Biochemist: Our target is the bacterial toxin YdaT domain-containing protein from Enterobacteriaceae, and the binder is a nanobody. Residues are numbered sequentially along each chain, not by an antibody scheme.
Target sequence: MFAHQSVSRKTDCDISHEDIRCAVRGWAASEGGQEAVAIMIVNAWKAHGSAGLKLPDDTARQKQKIFRWLDGDSPRYREYIRILTPAILDVLPVEFRNRVIAPDLKMLLVTTGMKETSEAIQAVAMDAPEHQKLKEISEGIISMFRLDPSLISPLMDMVTMTLGIV
Starting nanobody, our first parent sequence: DVQLQESGGGLVQAGGSLRLSCAASGSILSFRITGWWRQAPGKEREFVARINQYGDTHLADSVKGRFTISIDSAENTLALQMNRLKPEDTAVYYCFALNTKEYWGQGTQVTVSS

The predicted pose of the binder on its target:
């Protein structure tokens, strides 16, 4: 039986400019590009009350300003991003948000991996229907890749070679 | 062309409770932020509560401890539970929802009599 473990979270004041920069850049690279990301950030900031910043109405200029502030290191740019951070956290996809606010993400990935791997083994041991075995085994495999995503490509190469798949 | 429709407003005595609901023509869970604003006669529209896609909530200081915001995924609605209502809570309450666009409801009147 797996025990539940809590993940320690950073407060807004503990979140660094670099953490937000990396999360937003990763998000833009994975989905929709910088303009789409900027639009969502600005809309969230408006829903928070539009306080503390002046942003143009033009979406291309909004994108330009936000990414200039993210990429810069001046005290002024850091302050602007700090003001946007609560809005950014509301709209960040979960995988990027967790890198910022869940510094114990490794513990979460480990406990999830133990659970999903155990369920995969159990499905085989219990002779589950083929579609259930496929589902549980695939979830187990994915959870292992998430432990260190930098290893996905070499692991796929090693698995392919080991199993004789061309 | 998402449409939001508020319901549950009405007249209630001070100290009473009301539950507002906001129905969406699309999935309420598709929005990054949903929430409530209100506007009293002669005043600027003011923030009441919001909930993000992760279930984190934020309430205005004037309603903390009395109001609760939630999403009912089974009914596909955003809800605002309003307890211990005061005459100062009298306003038109607007539902809002956000993804790449802002969506607003038409508003529902809440009147709290003494």
């Amino acid at each position: 039986m797996f025990a539940h473990q809590s993940v320690s979270r950073k407060t807004d004041c503990d979140i660094s400019h670099e953490d937000i920069r990396c999360a937003v850049r990763g998000w833009a690279a994975s989905e929709g590009g910088q303009e789409a990301v900027a639009i969502m950030i600005v809309n969230a900031w408006k829903a928070h009350g539009s306080a503390g910043l002046k942003l143009p109405d033009d979406t291309a200029r909004q994108k330009q300003k936000i990414f200039r502030w993210l990429d810069g290191d001046s005290p002024r740019y850091r302050e602007y991003i700090r003001i946007l951070t609560p809005a950014i956290l509301d709209v960040l996809p979960v995988e990027f948000r967790n890198r910022v606010i869940a510094p114990d993400l490794k513990m979460l990935l480990v406990t999830t991996g133990m659970k999903e791997t155990s369920e995969a083994i159990q499905a085989v041991a219990m002779d589950a229907p083929e579609h259930q075995k496929l589902k549980e085994i695939s979830e187990g495999i994915i959870s292992m890749f998430r432990l260190d995503p930098s290893l996905i490509s070499p692991l796929m190469d090693m698995v392919t070679m080991t199993l004789g798949i061309v | 062309d998402v449409q939001l429709q508020e319901s549950g407003g009405g007249l209630v005595q001070a100290g009473g409770s009301l539950r507002l609901s906001c129905a969406a023509s699309g999935s309420i869970l598709s929005f990054r932020i949903t929430g409530w604003w209100r506007q009293a006669p002669g005043k600027e529209r003011e923030f009441v509560a919001r909930i993000n896609q992760y279930g984190d909530t934020h309430l205005a200081d004037s309603v903390k401890g009395r109001f609760t915001i939630s999403i009912d995924s089974a009914e596909n609605t955003l809800a605002l539970q309003m307890n211990r209502l005061k005459p100062e809570d009298t306003a038109v309450y607007y539902c809002f929802a956000l993804n790449t666009k802002e969506y607003w409801g038409q508003g529902t009147q809440v009147t709290v009599s003494s």
How far can we trust what follows?

Structural biologist: Everything here, structures and binding effects alike, is computed; no laboratory measurement went into it.

Biochemist: First mutant: Leu98 to Phe, in CDR3. In the parent sequence, Leu98 lies against the target's Asn43 and Ala44. Would this mutation tighten or loosen the predicted grip on the target?

Structural biologist: Loosen it, by a wide margin in the predictions. The model finds no dependable placement for the mutant, so there are no new contacts to read. Phe is still nonpolar but bulkier and more rigid than Leu, so my inference is that the ring fits poorly beside Asn43 and Ala44. The parent sequence stays as it was.

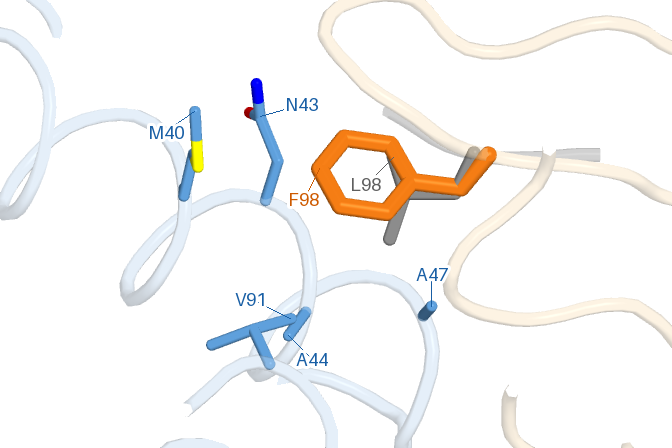
Leu98 to Phe, with the old side chain in gray, the new one in orange and target residues including Asn43, Ala44 and Ala47 in blue. In every panel, a dashed line is a polar contact in that particular model; some don't hold up in repeat predictions, and the text doesn't count them.

Biochemist: Next, a double mutant: Asn52 to His in CDR2 and Thr100 to Ile in CDR3. Asn52 hydrogen-bonds to the target's Asp90 and rests against it. Thr100 uses its own backbone to hydrogen-bond to the target's Asn43. Tell me plainly whether the pair is predicted to help or harm binding.

Structural biologist: Harms, and badly, according to the model. Again no reliable complex emerges. One possible reason is that His, with a larger and differently shaped side chain, cannot replace Asn52's close partnership with Asp90. The two mutations were made together, though, so the blame can't be divided. Neither is kept.

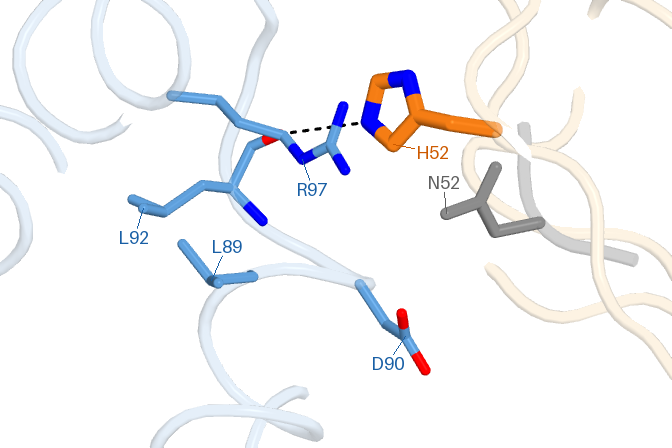
Asn52 to His, drawn with the target's Leu89, Asp90, Leu92 and Arg97.

Biochemist: Now Ile33 to Glu in CDR1, together with Leu98 to Phe. Ile33 sits against the target's Ala44 and Asp90; Leu98 has the contacts we discussed. Is predicted binding to the target enhanced by this mutant?

Structural biologist: No, it is greatly diminished in the predictions, with no trustworthy placement. Glu33 would bring a negative charge towards Asp90, which is also negative, so repulsion is a reasonable inference. But Leu98 to Phe was already predicted to be very damaging alone, so this mutant can't show how much Glu33 adds. We return to the same parent sequence.

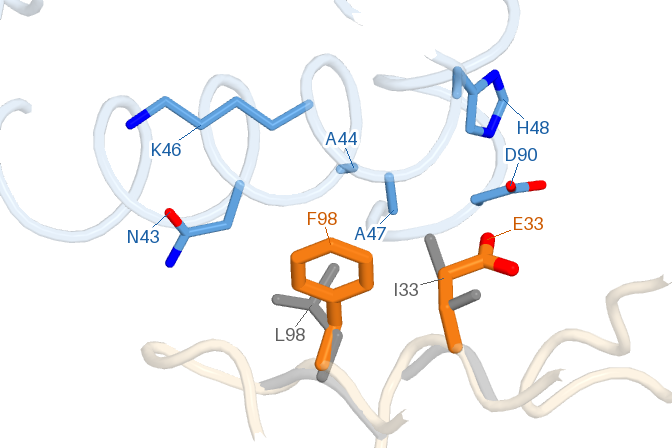
Ile33 to Glu and Leu98 to Phe, with the mutant laid onto the earlier design's pose near the target's Ala44, Ala47 and Asp90.

Biochemist: Two CDR3 mutations next: Phe96 to Leu and Thr100 to Arg. Phe96 lies on the target's Ala47, and Thr100 makes that backbone hydrogen bond to Asn43. Is the combination harmful or helpful?

Structural biologist: Helpful, apparently: predicted binding is better. Arg100 keeps the backbone bond to Asn43, and its side chain now reaches the target's Ala36. Leu96 has only a slight contact with Ala47, and Leu98 loses Ala44. The longer Arg side chain may help by covering more surface, but the two mutations aren't separated. Both are carried into the new parent sequence.

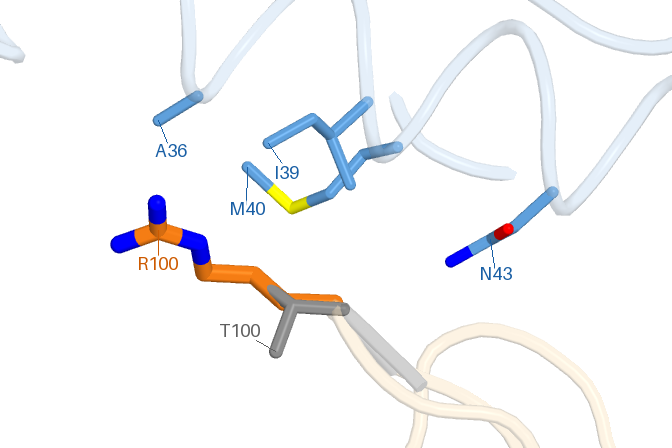
Thr100 to Arg, shown with the target's Ala36, Ile39, Met40 and Asn43.

Biochemist: On that new parent, Tyr54 to Asp in CDR2 and Asn99 to Ser in CDR3. Tyr54's side chain hydrogen-bonds to the backbone of the target's Leu92 and Val94, and it also lies against Val94 and Arg97. Asn99 only grazes Met40 and Asn43. Is this predicted to be an upgrade?

Structural biologist: No, a severe downgrade in the model, which can't place the mutant with any assurance. Asp54 is much smaller than Tyr and has no aromatic ring, so it probably can't cover Val94 and Arg97 in the same way. Asn99 to Ser came along too, so its share is unknown. Both are dropped.

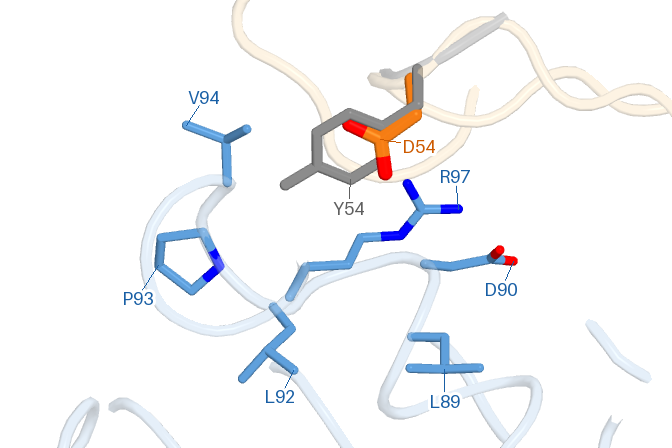
Tyr54 to Asp, with the mutant laid onto the earlier design's pose beside the target's Leu92, Val94 and Arg97.

Biochemist: Then Arg32 to Val in CDR1 with Asp56 to Trp in CDR2. Arg32's side chain hydrogen-bonds to the backbone of the target's Val91 and rests on that residue. Asp56 forms a salt bridge with the target's Arg97. Would the pair tighten or loosen the predicted grip?

Structural biologist: Loosen it, the predictions say, and the binder shifts its position. Val32 touches Met40 and Val91, while Trp56 lies over Arg97, Leu105 and Leu109. Elsewhere, Leu29 reaches the target's Ile142, and Gln53 and Tyr54 reach Pro149. The added contacts apparently don't compensate; losing the charge pairing with Arg97 is a plausible reason. The parent sequence stands.

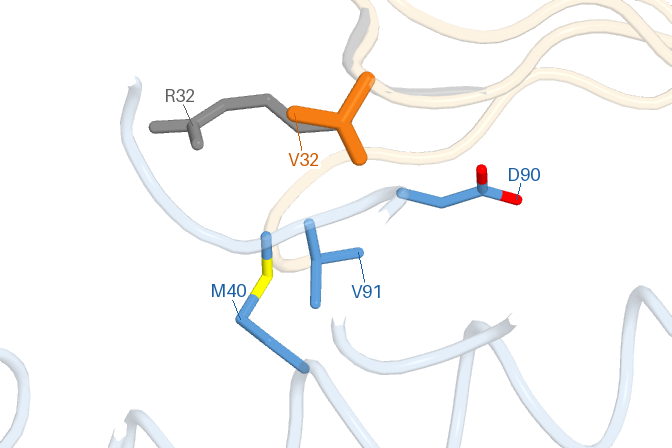
Arg32 to Val, with the old binder laid onto the new pose near the target's Met40, Asp90 and Val91.

Biochemist: A related pair: Arg32 to Leu and Asp56 to Phe, replacing the same hydrogen bond to Val91's backbone and the same salt bridge to Arg97. Tell me plainly whether it is expected to help or harm binding.

Structural biologist: Harms, and by a large margin in the predictions. This time the complex can't be placed reliably at all. As before, neither replacement carries a charge, so the pairing between position 56 and Arg97 is unavailable. That may matter, but position 32 changed as well. Neither mutation is retained.

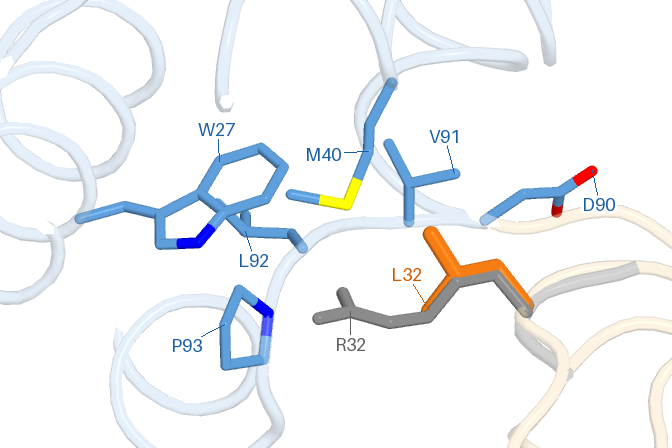
Arg32 to Leu, with the mutant laid onto the earlier design's pose near the target's Met40, Asp90 and Val91.

Biochemist: A single mutation in CDR1: Leu29 to Ser. In the parent sequence, Leu29 has no lasting contact with the target. Is predicted binding enhanced by this mutant?

Structural biologist: Yes, enhanced. Ser29 doesn't touch the target either. The recorded change is at a distance, where the binder's Arg100 gains a salt bridge with the target's Glu31. The contacts don't show how position 29 would cause that, so I'd leave the mechanism open. Ser29 joins Leu96 and Arg100 in the parent sequence.

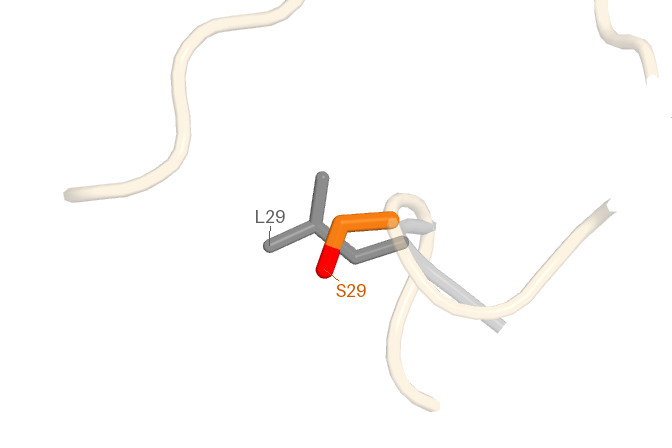
Leu29 to Ser, with no target residue close enough to be drawn.

Biochemist: Two CDR2 mutations now: Arg50 to His and Asp56 to Asn. Arg50 hydrogen-bonds to the target's His48 and rests against it; Asp56 holds its salt bridge with Arg97. Is the pair harmful or helpful?

Structural biologist: Harmful, apparently, and strongly so in the model. His50 moves to Ala47 and hydrogen-bonds to Asp90, while Asn56 has only a faint contact with Arg97. The binder's Arg32 gains a salt bridge with Glu31, Ile33 gains Val91 and Trp37 gains Lys46. Against that, Asn99 and Arg100 lose their backbone bonds to Asn43, and Arg100 leaves Ala36. Asn is neutral, so the weakened link to Arg97 probably contributes. Both are rejected.

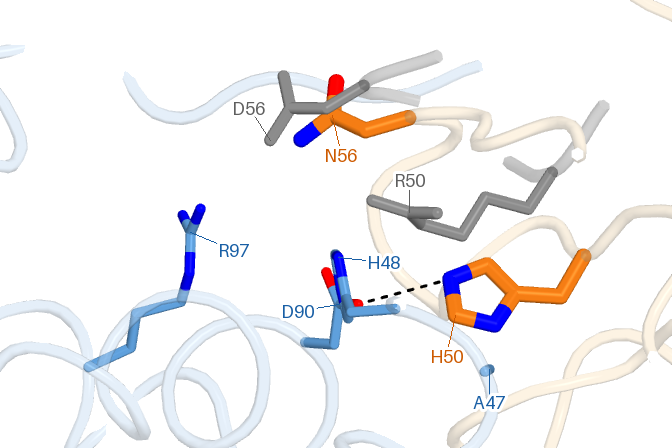
Arg50 to His and Asp56 to Asn, with the target's Ala47, His48, Asp90 and Arg97.

Biochemist: Next, Asp56 to Ser with Asn99 to Phe. Asp56 still pairs with Arg97, and Asn99 now makes a backbone hydrogen bond to the target's Asn43. Is this predicted to be an upgrade?

Structural biologist: No, a downgrade in the predictions. Ser56 has no lasting contact with the target. Phe99 covers Met40, but its backbone bond to Asn43 is gone, and Arg100 loses Ala36. Losing the negative charge opposite Arg97 is again a likely part of the story, though Phe99 can't be cleared. The parent sequence is unchanged.

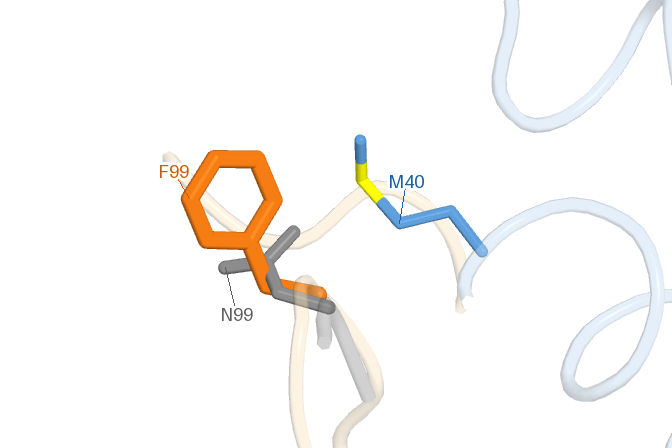
Asn99 to Phe, drawn with the target's Met40.

Biochemist: Arg100 to Thr, by itself. Arg100 has a salt bridge with the target's Glu31, touches Ala36 and Met40, and keeps its backbone bond to Asn43. Would the mutation tighten or loosen the predicted grip?

Structural biologist: Neither, likely; the predictions barely separate the two. Thr100 loses the salt bridge but keeps Ala36, Met40 and the backbone bond. The inference is that the charge pairing with Glu31 adds little overall in this setting. Arg100 remains in the parent sequence.

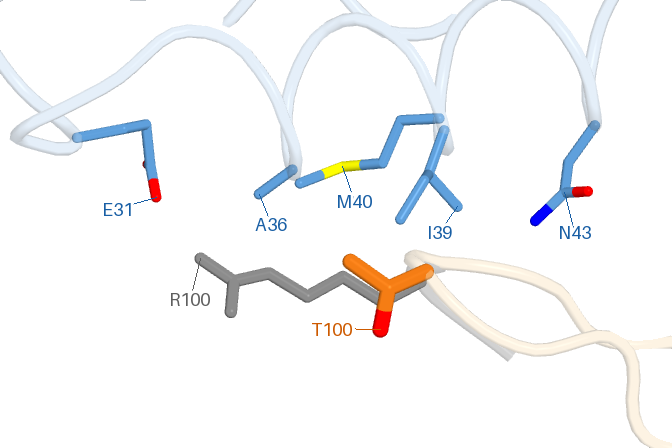
Arg100 to Thr, shown near the target's Glu31, Ala36, Met40 and Asn43.

Biochemist: Another single CDR3 mutation: Glu102 to Met. Glu102 makes only marginal contact with the target's Asn43. Tell me plainly whether this is predicted to help or harm binding.

Structural biologist: Helps, the model says. Met102 reaches Asn43, Lys46 and Ala47. The binder's Ile33 also gains Ala47 and Val91, and Trp37 gains Gly49, although Asn99 loses its backbone bond to Asn43. A long, flexible, nonpolar side chain plausibly covers this surface better than a charged one. As the only mutation here, it can take the credit for the predicted gain. Met102 is carried forward.

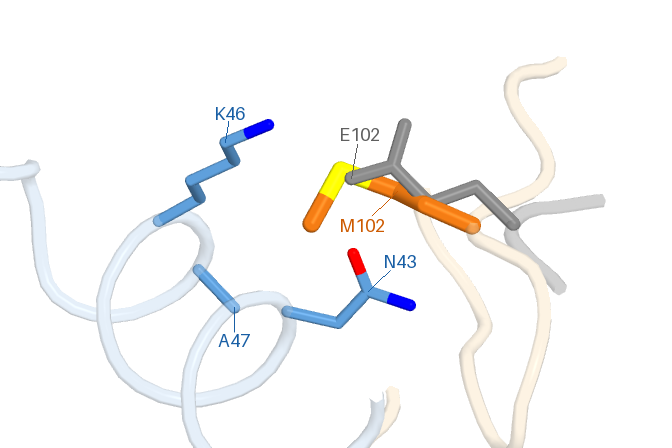
Glu102 to Met, with the target's Asn43, Lys46 and Ala47.

Biochemist: Now Arg50 to Tyr and Leu98 to Asn. Arg50 hydrogen-bonds to the target's His48, lies against it, and forms a salt bridge with Asp90. Leu98 contacts Asn43. Is predicted binding enhanced by this double mutant?

Structural biologist: No, it is sharply diminished in the predictions. Tyr50 touches and hydrogen-bonds to both His48 and Asp90, and Asn98 still meets Asn43. Yet Leu96 loses Ala47, and the binder's Asp56 ends up near Asp90, a pairing of like charges. Tyr has no positive charge to balance Asp90, which may be costly. Position 98 also became polar, so the cause isn't isolated. Neither mutation stays.

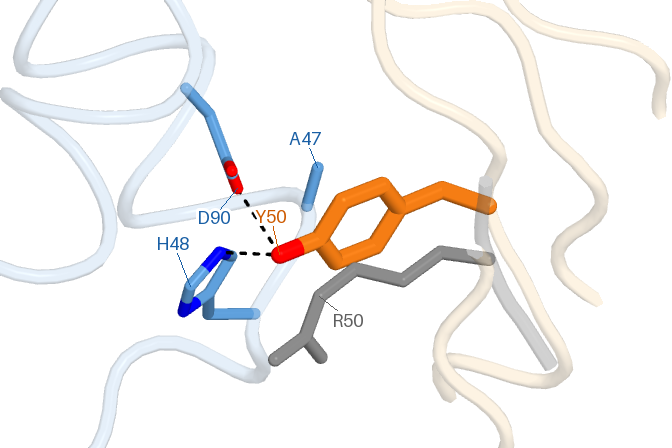
Arg50 to Tyr, with the target's Ala47, His48 and Asp90.

Biochemist: Asp56 to Glu in CDR2 and Leu98 to Met in CDR3. Asp56 is the residue paired with Arg97, and Leu98 touches Asn43. Is the combination harmful or helpful?

Structural biologist: Helpful, apparently, with better predicted binding. Glu56 keeps the salt bridge to Arg97, though it also sits near the like-charged Asp90. Met98 touches Asn43, Ala44 and Ala47, while Ile33 gives up Val91. Keeping the acid and adding a flexible nonpolar side chain both look compatible with the site, but their separate contributions are unknown. Both enter the parent sequence.

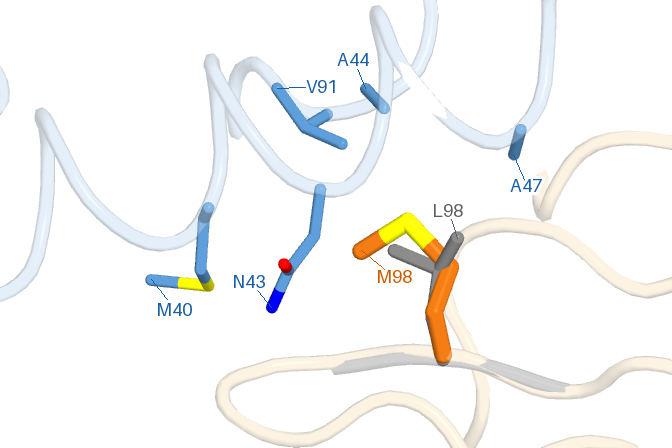
Leu98 to Met, with the old binder laid onto the new pose near the target's Asn43, Ala44 and Ala47.

Biochemist: Two CDR1 mutations: Ser29 to Arg and Ile33 to Phe. Ser29 has no lasting target contact; Ile33 touches Ala44, Ala47 and Asp90. Is this predicted to be an upgrade?

Structural biologist: No, a steep downgrade in the model. Arg29 still makes no lasting contact, and Phe33 meets the same three residues as Ile33. Around them, Trp37 gains a hydrogen bond to Ala47's backbone and Glu56 gains a salt bridge with the target's Arg9, moving away from Asp90. Asn52 no longer rests against Asp90, and Met98 loses Ala47. These mixed changes don't explain so large a drop. The parent sequence is kept.

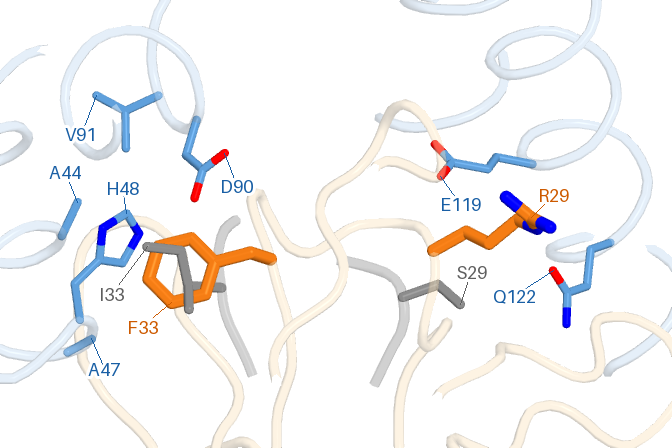
Ile33 to Phe and Ser29 to Arg, with target residues including Ala44, Ala47 and Asp90.

Biochemist: Ile33 to Tyr, this time with Asn52 to Arg. Ile33 has those same three contacts, and Asn52 hydrogen-bonds to Asp90 and rests against it. Would the pair tighten or loosen the predicted grip?

Structural biologist: Loosen it, greatly, by the model's account, and no credible placement survives. An Arg near Asp90 might look attractive on charge alone, but it is far larger than Asn, so crowding is a possible reason. Tyr33 is also bulkier than Ile and adds a polar group. The two effects can't be separated, and both mutations are dropped.

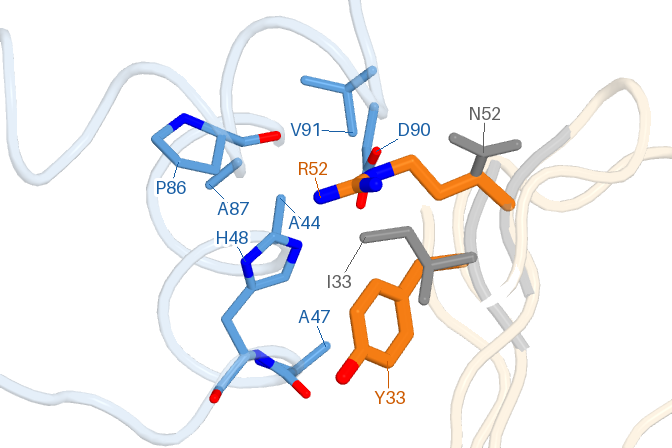
Asn52 to Arg and Ile33 to Tyr, with the mutant laid onto the earlier design's pose near the target's Ala44, Ala47 and Asp90.

Biochemist: In CDR2, Arg50 to Lys and Tyr54 to Arg. Arg50 serves His48 and Asp90; Tyr54 bonds to the backbone of Leu92 and Val94 and covers Val94 and Arg97. Tell me plainly whether this is expected to help or harm binding.

Structural biologist: Harms, heavily, in the predictions, with no pose worth interpreting. Lys50 preserves the positive charge, but Arg54 replaces an aromatic ring with a positive charge near the target's Arg97, so repulsion is a fair inference. Lys50 may contribute too. The parent sequence holds.

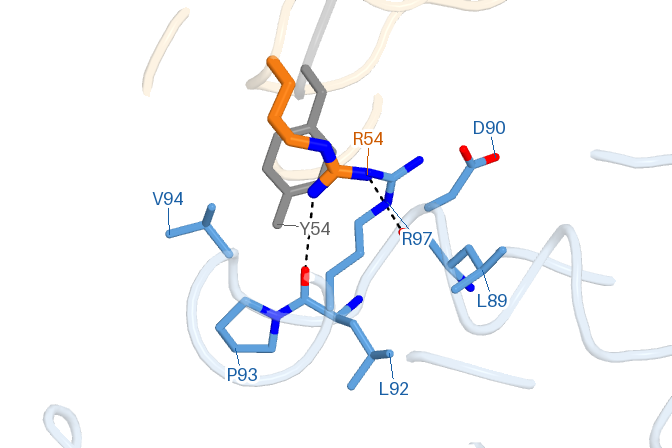
Tyr54 to Arg, with the target's Leu92, Val94 and Arg97 among the residues drawn.

Biochemist: And Ser27 to Asp in CDR1, alone? Ser27 has no lasting contact with the target. Is predicted binding enhanced?

Structural biologist: No, essentially unaltered. Asp27 makes no lasting contact either, and the one listed change is that Met98 loses Ala47. With position 27 away from the interface, a small effect is unsurprising. Ser27 stays.

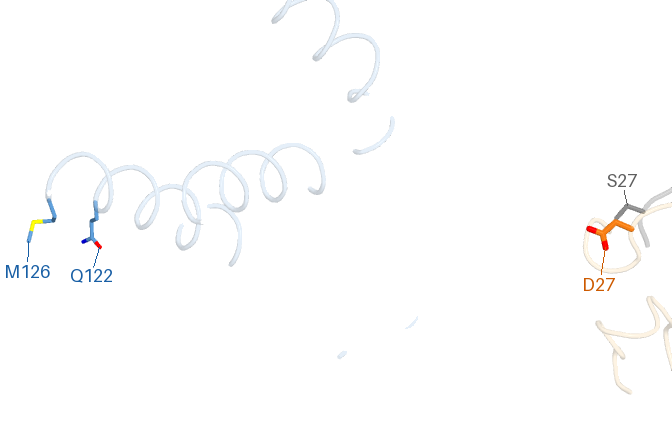
Ser27 to Asp, with the target's Gln122 and Met126.

Biochemist: So which sequence is the overall best, and what separates it from the start?

Structural biologist: The parent sequence after Asp56 to Glu and Leu98 to Met. It carries Leu29 to Ser, Asp56 to Glu, Phe96 to Leu, Leu98 to Met, Thr100 to Arg and Glu102 to Met, and its predicted binding is far better than the starting design's.
Final nanobody: DVQLQESGGGLVQAGGSLRLSCAASGSISSFRITGWWRQAPGKEREFVARINQYGETHLADSVKGRFTISIDSAENTLALQMNRLKPEDTAVYYCLAMNRKMYWGQGTQVTVSS

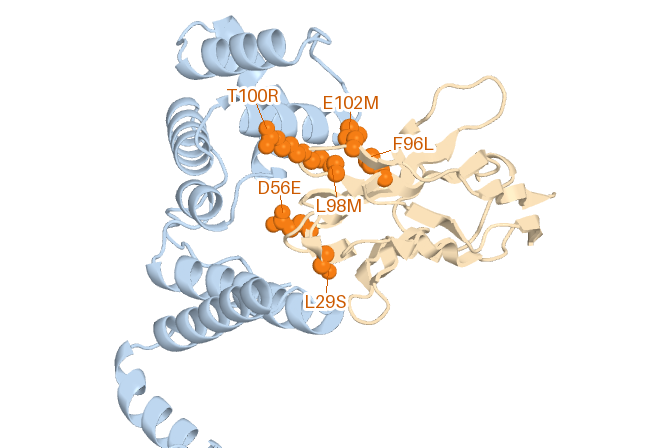
The whole final complex, with the target in pale blue, the binder in pale orange and the side chains that differ from the start as orange spheres.

Biochemist: What does this target want from a binder?

Structural biologist: The predictions favor a polar, charge-matched CDR2 beside a flexible, nonpolar CDR3. In CDR2, keep Arg50 for His48 and Asp90, Asn52 for Asp90, and Tyr54 for Leu92, Val94 and Arg97. Every replacement tried at those positions fared much worse, though always alongside another mutation. Position 56 should carry an acid to pair with Arg97: Trp, Phe, Asn and Ser all appeared in weaker mutants, while Glu appeared in a better one.

In CDR1, Ile33 suits the patch formed by Ala44, Ala47 and Asp90; mutants with Glu, Phe or Tyr there did much worse, again in combinations. Arg32 is best left alone, with the same caution. Ser29 is favored over Leu even without touching the target.

In CDR3, Met102 has the clearest support, because it was tested alone. Met98 also looks suitable against Asn43, Ala44 and Ala47, whereas Phe98 is strongly disfavored. Leu96 and Arg100 arrived together, so their credit is shared, and Thr100 performs about as well as Arg100. Above all, avoid bulky rings at position 98, loss of the acid at position 56, and changes to the CDR2 residues around Asp90.